Mutational analysis of a nanobody designed against bacteriohemerythrin

The target is a bacteriohemerythrin from an uncultured Cellulosilyticum species: MIQWKESYRIGVDIIDEQHKKLFDLAEEAEEMLELPEHSDKFDEIVEIVNELRDYVKYHFAEEEKILFEIQYSKFFKHKVAHNDFVDYIYKLDMDEIDRHQNDKILELLRALNDWLVEHVLVEDRQWSEVYKTKM

The starting binder is a nanobody of 118 residues, numbered sequentially rather than by an antibody scheme: QVQLVESGGGLVQPGGSLRLSCAASGFIFSERAMNWYRQVPGQGLEWVTSIRKDGTKRYADSVKGRFTVSRDNPKSTVSLQMNSLKPEDTGVYYCMAIITLPRRKAHWGQGTQVTVSS

Folding the sequences together gives this model.
């Protein structure tokens, strides 16, 4: 269900590629639901969660550099939203995930979809329009 | 190239024992969970057991107490000790691992036949 679309581009090439990577990671997590029933996926879930944690921090740092450079008026509001999502992804309870692997993958995918769609298509598009006036 | 090769199947009487083995190559064995499935005649594919890289084991209710899964990381081998076999255990037994190349997919062996009959 989570899929990158070219309509998601905000017009800032380096950030568009990073957004695409975030959607690709979410799609990889979704594909795990297609694995054989009852297979033990815990190590694979740990791998994708760690990849997501690392990439989210990297992406937010890159985005915040741009927002600081253009003196974006909502910089701190944007940074708070980033910090809240980092807190969410880093506080995932891996013991609960192990006990309920498929259910927890679905829960993570819904959280990712809701956050990515709102943040990219609404919040990031707003600052990208400011960015384009200064370039 | 990923390969999983099962062996050790055969004909055994009810109450007997068999030990299945799965030799793995083409991936880092010690970093992957290994799974056993079986195809029972007239039924779909059924999960039997899993063994995680840290050694954690899970079993289907139908085999708990009778089957024991183990792994030998230096030999890249997972084994299934099957005791107190029943006619219901008859089927083709497959080992399976989830391997990323480049996407996470199930990789199956070709299977080994287990027949429990008088």
């Amino acid at each position: 269900m989570i899929q990158w679309k070219e309509s998601y581009r905000i017009g800032v090439d380096i950030i568009d590629e990073q957004h695409k990577k975030l959607f690709d990671l979410a799609e990889e997590a979704e594909e795990m639901l297609e694995l054989p029933e009852h297979s033990d996926k815990f190590d694979e879930i740990v791998e994708i969660v760690n990849e997501l944690r690392d990439y989210v921090k990297y992406h937010f740092a890159e985005e915040e550099k741009i927002l600081f450079e253009i003196q974006y008026s909502k910089f701190f509001k944007h940074k708070v939203a980033h910090n809240d999502f980092v807190d969410y992804i880093y506080k995932l309870d891996m013991d609960e995930i192990d006990r309920h692997q498929n259910d927890k993958i679905l829960e993570l995918l819904r959280a990712l979809n809701d956050w990515l769609v709102e943040h990219v298509l609404v919040e990031d598009r707003q600052w990208s329009e400011v960015y384009k006036t200064k370039m | 190239q990923v390969q999983l090769v099962e062996s050790g199947g055969g004909l055994v009487q009810p109450g007997g024992s068999l030990r299945l083995s799965c030799a793995a190559s083409g991936f880092i064995f010690s970093e992957r969970a290994m799974n056993w499935y079986r195809q029972v005649p007239g039924q779909g594919l059924e999960w039997v057991t899993s063994i995680r890289k840290d050694g954690t084991k899970r079993y289907a209710d139908s085999v708990k107490g009778r089957f024991t899964v183990s792994r030998d990381n230096p030999k890249s081998t997972v084994s299934l000790q099957m005791n107190s076999l029943k006619p219901e255990d008859t089927g083709v037994y497959y080992c399976m691992a989830i391997i990323t190349l480049p996407r996470r997919k199930a990789h199956w062996g070709q299977g080994t036949q287990v027949t429990v009959s008088s």

The site on the target is strongly acidic. Its helices present E28, E31, D43, E44, E47, E51 and D98, with hydrophobic M32, F42 and I48 among them, and a loop runs from L35 to D40. The starting binder meets the carboxylates with R32 in CDR1, R52 and R58 in CDR2, and R103 and R104 in CDR3, while its framework aromatics Y37, W47 and W108 lie against the loop. All structures and binding outcomes here are computed, and none has been tested by experiment.

Design 1 introduces E31I, R58V, R103V and A106S, and the modelled interface deteriorates sharply. No reliable placement of the binder emerges. Previously, R58 formed a salt bridge with target D40, R103 formed one with target E31, and A106 rested on target P36, while the binder's own E31 had no stable partner. Removing positive charge opposite an acidic surface is a plausible cause, although the mutations cannot be separated.

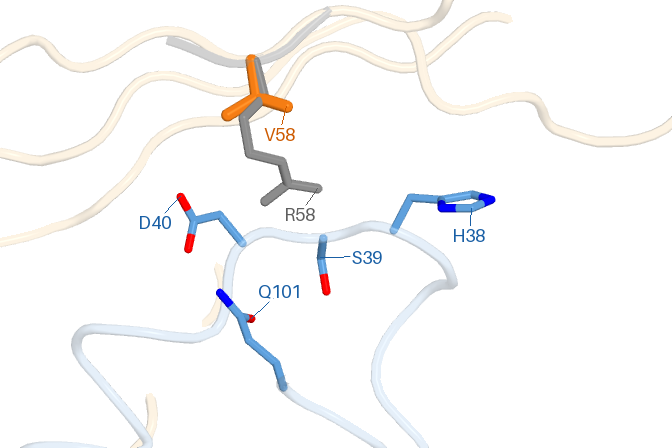
R58V, with the variant superposed on the earlier pose near target H38, S39, D40 and Q101, showing the old side chain in gray, the new in orange and target residues in blue. Dashes in these pictures mark polar contacts in a single prediction; some don't hold up in repeat predictions, and the text doesn't count them.

Design 2, with S50P and R52A in CDR2, scores far below the start. R52 paired with target D40 and D98 and lay against F42 and D43, contacts that alanine does not replace. Position 50 remains peripheral, though proline may strain its strand. The binder shifts, and R32 loses its salt bridges to target E44 and E47.

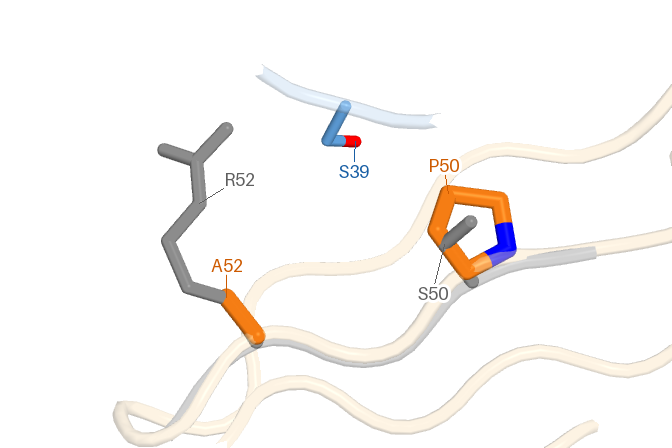
R52A and S50P near target S39, with the old binder superposed on the new pose.

Design 3 carries T100I and A106I in CDR3 and is predicted to bind more tightly, becoming the best design so far. Position 106 moves from target P36 to L35, a natural partner for isoleucine, while the previously unengaged position 100 only grazes target E47 and E51. Binder N35 gives up its hold on the target loop, but L45 gains P36, A33 gains D43, and Y37 hydrogen-bonds to S39. Better hydrophobic packing may explain the gain. Both mutations are carried forward.

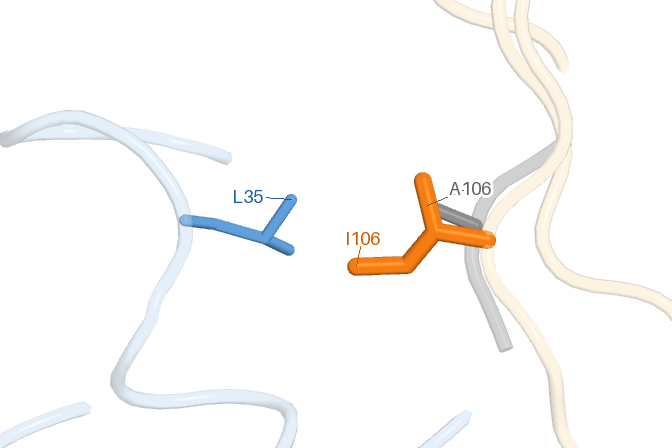
A106I beside target L35, with the old binder superposed on the new pose.

Design 4 adds I99V and P102G and scores level with design 3. Neither CDR3 position holds a lasting contact with the target before or after, which probably explains the tolerance. The mutations are not kept.

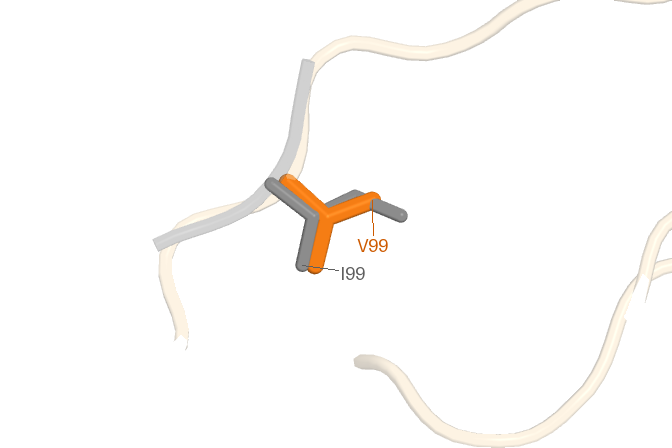
I99V, with no target residue near enough to draw.

In design 5, I28T and I98V leave the modelled interface about as good as before. Binder position 28 stays clear of the target, and valine at 98 packs against target M32 and E44 as isoleucine did, so the extra methyl group appears dispensable. Design 3 stands.

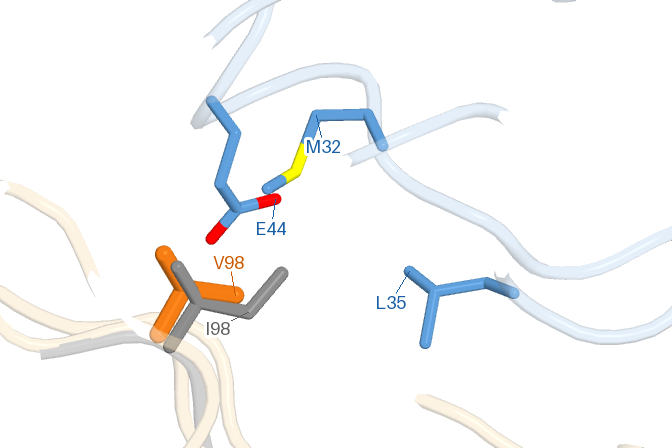
I98V beside target M32, L35 and E44.

Design 6 combines R32N, R52S, R58Q and I98V, for a large predicted loss. The complex has no dependable pose. Since the valine has just been tolerated, suspicion falls on the arginines, which together paired with target D40, E44, E47 and D98. Neutral polar side chains can hydrogen-bond to carboxylates but cannot offset their charge.

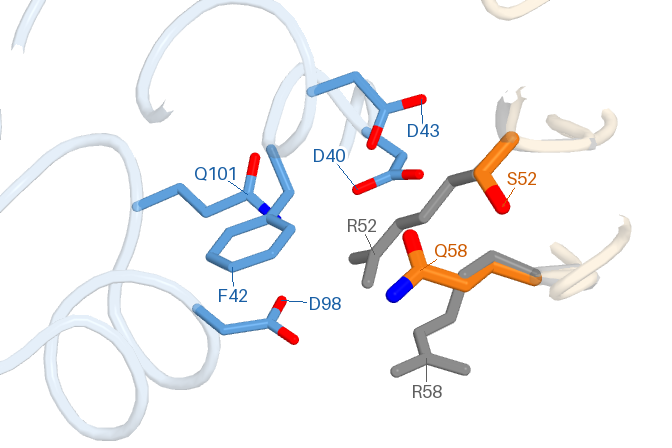
R52S and R58Q near target D40, F42, D43 and D98, with the variant superposed on the earlier pose.

Design 7 makes R32I, S50D, I98W and I100F, which are predicted to destabilize the complex severely. The aromatics find partners, W98 adding target L35 and F100 lying on target E44 and E47. However, I32 abandons the arginine's salt bridges, D50 places a negative charge beside target D40, and R103 releases target E31. The electrostatic cost seems to outweigh the added packing.

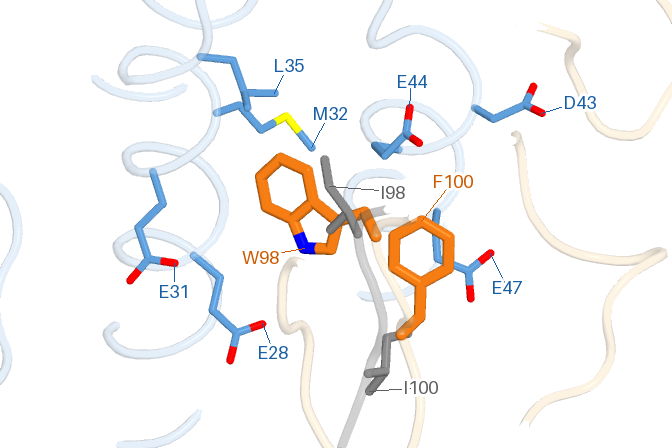
I98W and I100F among target M32, L35, E44, E47 and neighbouring residues.

Design 8, with R32K and I98F, brings no appreciable predicted change. Lysine keeps the salt bridge to target E47 but not the one to E44, and phenylalanine adds target L35 to its contacts with M32 and E44. Position 32 thus seems to accept either basic residue, and position 98 a larger hydrophobic one. Neither is adopted.

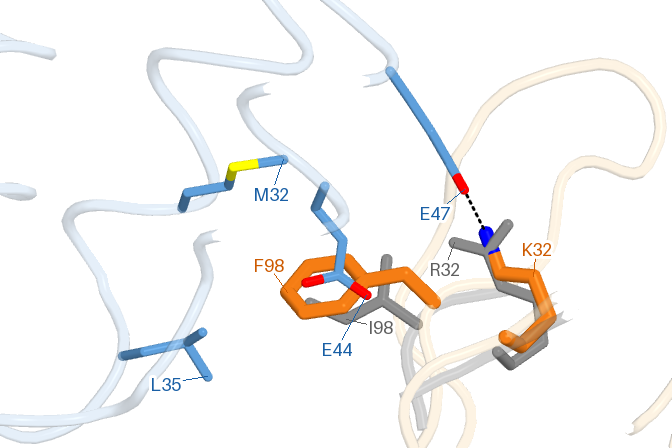
I98F and R32K beside target M32, L35, E44 and E47.

Design 9 introduces I100R and P102G and scores about the same as design 3. Where isoleucine hardly reached the target, R100 forms salt bridges with E28, E47 and E51 and packs on I48, while position 102 stays unengaged. Binder R104 already serves those glutamates, and R103 loses its contacts with target E28 and E31, so the new charge may merely redistribute interactions. The mutations are set aside.

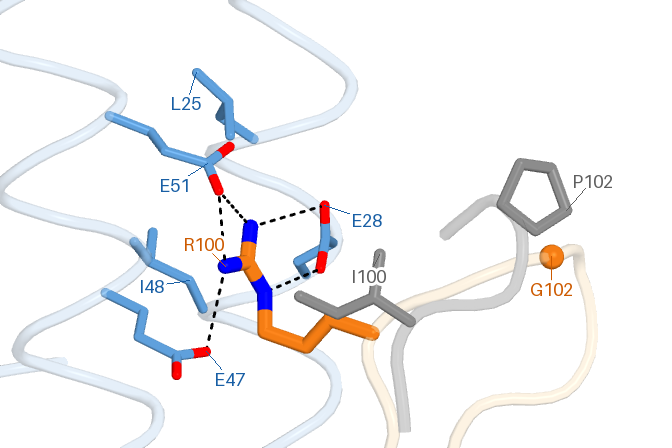
I100R and P102G with target E28, E47, I48 and E51.

With R52H, M96Y, I98R and R104G, design 10 is predicted to bind much more weakly. H52 hydrogen-bonds to target D40 but lacks the arginine's salt bridges to D40 and D98, and Y96 rests on target L35 as methionine did. G104 surrenders the glutamate cluster to R98, which in turn leaves target M32. Supplying the same charge from another position does not rescue this combination.

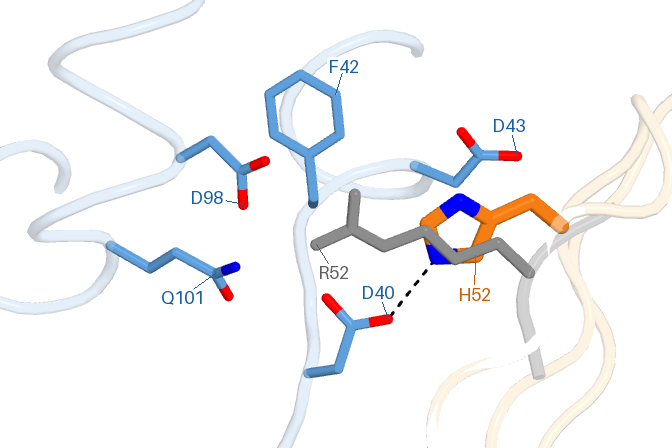
R52H near target D40, F42, D43 and D98.

Design 11 carries N35G, I98V, L101E and P102G, and the modelled interface improves, making it the best design so far. V98 still packs on target M32 and E44, G35 drops a marginal contact with target D40, and binder positions 101 and 102 remain unengaged. Elsewhere W108 gains target L35, and R32 releases target E44. These contacts do not readily explain the gain. I98V and P102G appeared in neutral designs, which hints at N35G, L101E or a joint effect. All four are carried forward.

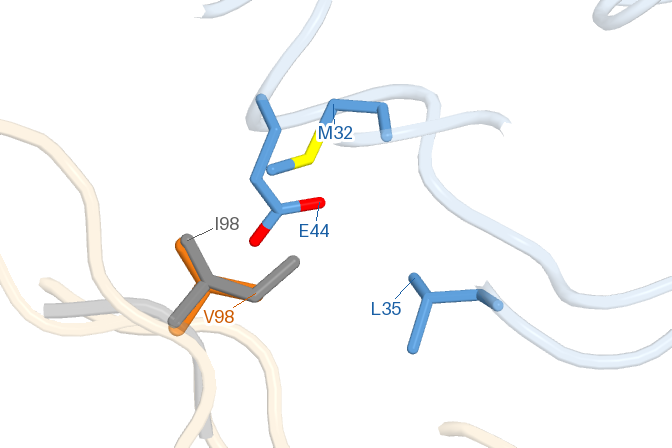
I98V with target M32, L35 and E44.

Design 12 applies A33R, M96T, R103V and R104K and scores far below design 11. It cannot be placed on the target with confidence. A33 had fitted against target D43, where arginine offers a suitable charge but perhaps too much bulk, and M96 had covered target L35. The design also alters both CDR3 arginines facing the glutamates, so several causes are possible.

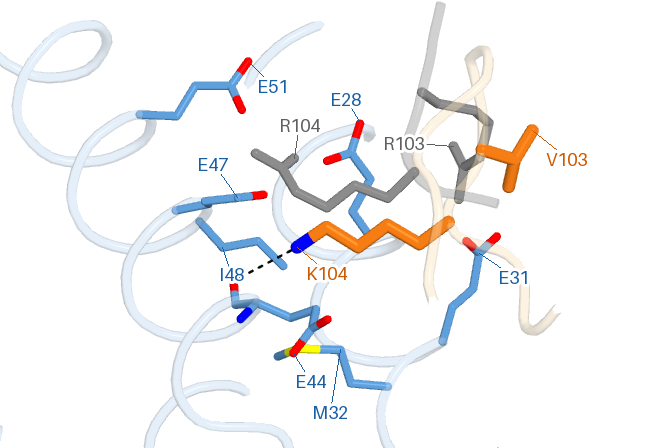
R104K and R103V with target E28, E31, E47, E51 and neighbouring residues.

In design 13, the conservative pair S50T and R104K gives a predicted loss. K104 preserves the salt bridges to target E28, E47 and E51, and T50 adds a hydrogen bond to the backbone of target D40, although Y37 loses its bond to target S39. The contacts offer little explanation. Arginine's broad guanidinium group may suit clustered carboxylates better, or the branched threonine may disturb the fit against the loop.

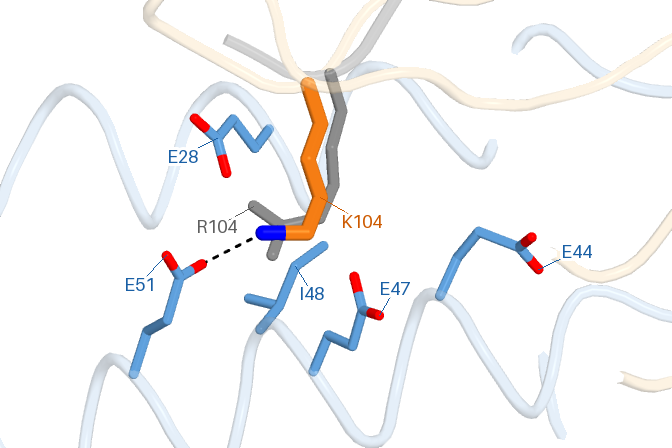
R104K among target E28, E44, E47, I48 and E51.

Design 14, with I28T and I99V, is on a par with design 11 in predicted binding. Both binder positions again stay out of contact. R32 recovers its salt bridge to target E44 without evident benefit, and design 11 is retained.

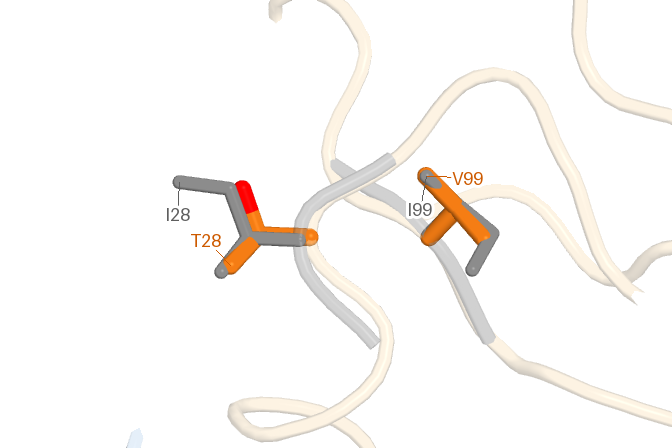
I28T and I99V, with no target residue close enough to show.

Design 15 introduces V98H and R103Y, and the modelled interface deteriorates greatly. Histidine touches target M32 and E44 as valine did, but is more polar. Tyrosine loses the arginine's packing on target E28 and its salt bridge to target E31, and neighbouring R104 loses a backbone hydrogen bond to E28. This end of CDR3 appears less securely anchored.

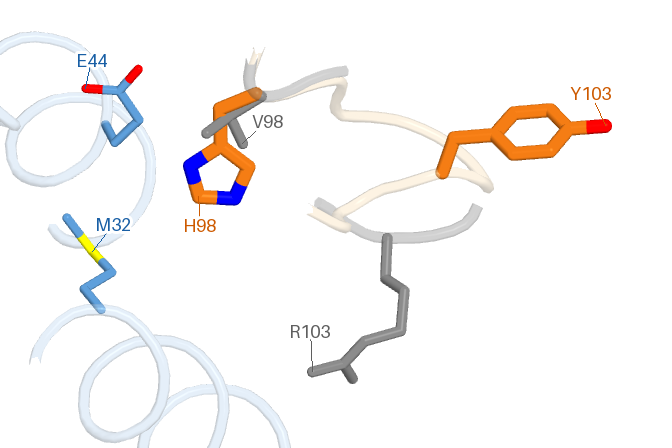
R103Y and V98H near target M32 and E44, with the old binder superposed on the new pose.

Design 16 combines E31A, I100F, R103Y and R104K and is predicted to bind more weakly. Binder position 31 gives up only a faint contact with target E47. F100 spreads across target E28, M32, E44, E47 and I48, but Y103 and K104 both disengage, and binder E101 comes near the like-charged E47. The loss is milder than in design 15, which shares R103Y, perhaps because F100 partly compensates or because V98 is retained.

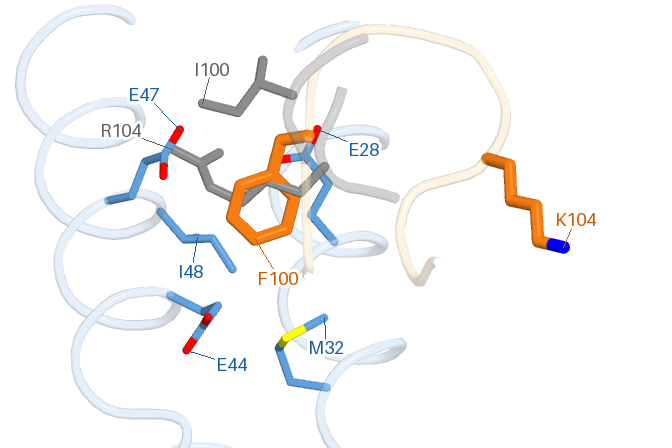
R104K and I100F near target E28, M32, E44, E47 and I48, with the old binder superposed on the new pose.

Design 17 makes V98K and I106V, for a large predicted loss. Lysine gains a salt bridge to target E44 and touches L35, but leaves M32. The shorter V106 also leaves target M32 and scarcely reaches L35, and binder M96 loses L35 as well. A new ion pair apparently cannot repay the loss of hydrophobic cover on this patch.

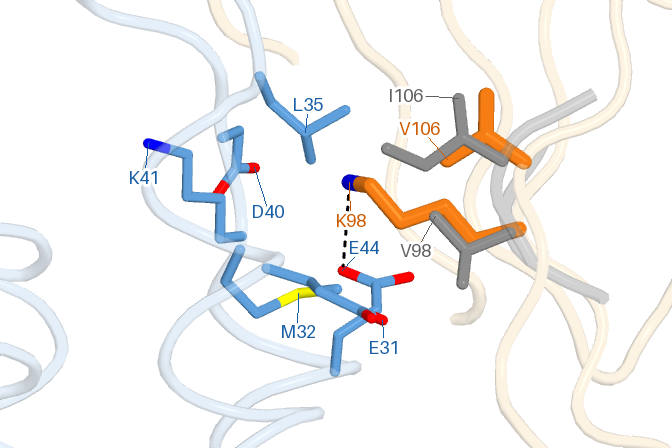
V98K and I106V with target M32, L35, E44 and neighbouring residues.

Design 18, carrying R32N, R58K, V98H and R103Q, is predicted to destabilize the complex strongly. N32 loses target E47, K58 stays on target D40 but no longer pairs with D98, and Q103 loses target E31. H98 keeps the valine's partners. Binder K53 picks up E47 as R104 releases it, but the overall depletion of salt bridges probably dominates.

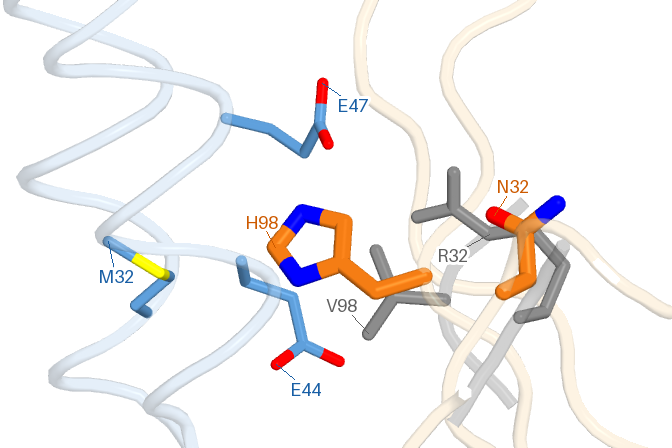
V98H and R32N beside target M32, E44 and E47.

The best design overall is design 11, which carries N35G, I98V, T100I, L101E, P102G and A106I. Its modelled interface is confident and scores far above the start.

Its sequence is: QVQLVESGGGLVQPGGSLRLSCAASGFIFSERAMGWYRQVPGQGLEWVTSIRKDGTKRYADSVKGRFTVSRDNPKSTVSLQMNSLKPEDTGVYYCMAVIIEGRRKIHWGQGTQVTVSS

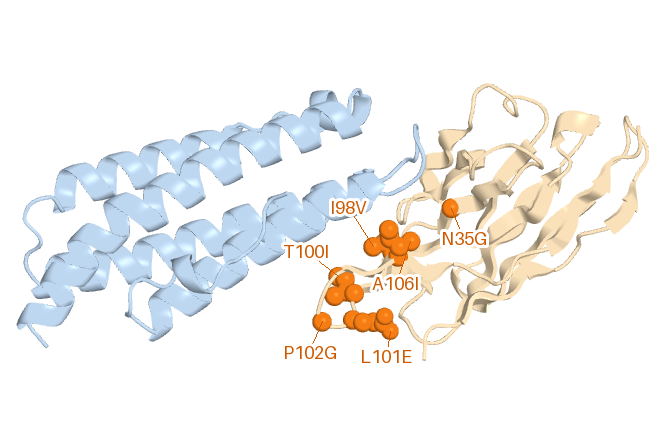
The final complex, with the target in pale blue, the binder in pale orange and side chains that differ from the start as orange spheres.

Against this target, the predictions favor a binder that keeps its arginines opposite the acidic residues: R52 and R58 at target D40 and D98, R103 at target E31, and R104 at target E28, E47 and E51. Every design replacing one of these scores lower, although always alongside other mutations. Position 32 appears to need a positive charge for target E47, with lysine tolerated.

The predictions also favor hydrophobic cover for target M32 and L35, supplied by M96, I106, W108 and a nonpolar residue at 98, where valine, isoleucine and phenylalanine all serve. Framework Y37, L45 and W47 hold the adjoining target loop, while binder positions 28, 99 and 102 tolerate the changes tried. The features to avoid, as far as combined mutations reveal them, are neutral replacements for the interface arginines, an acidic residue beside target D40, histidine or a charged residue at binder position 98, and a shorter side chain at 106.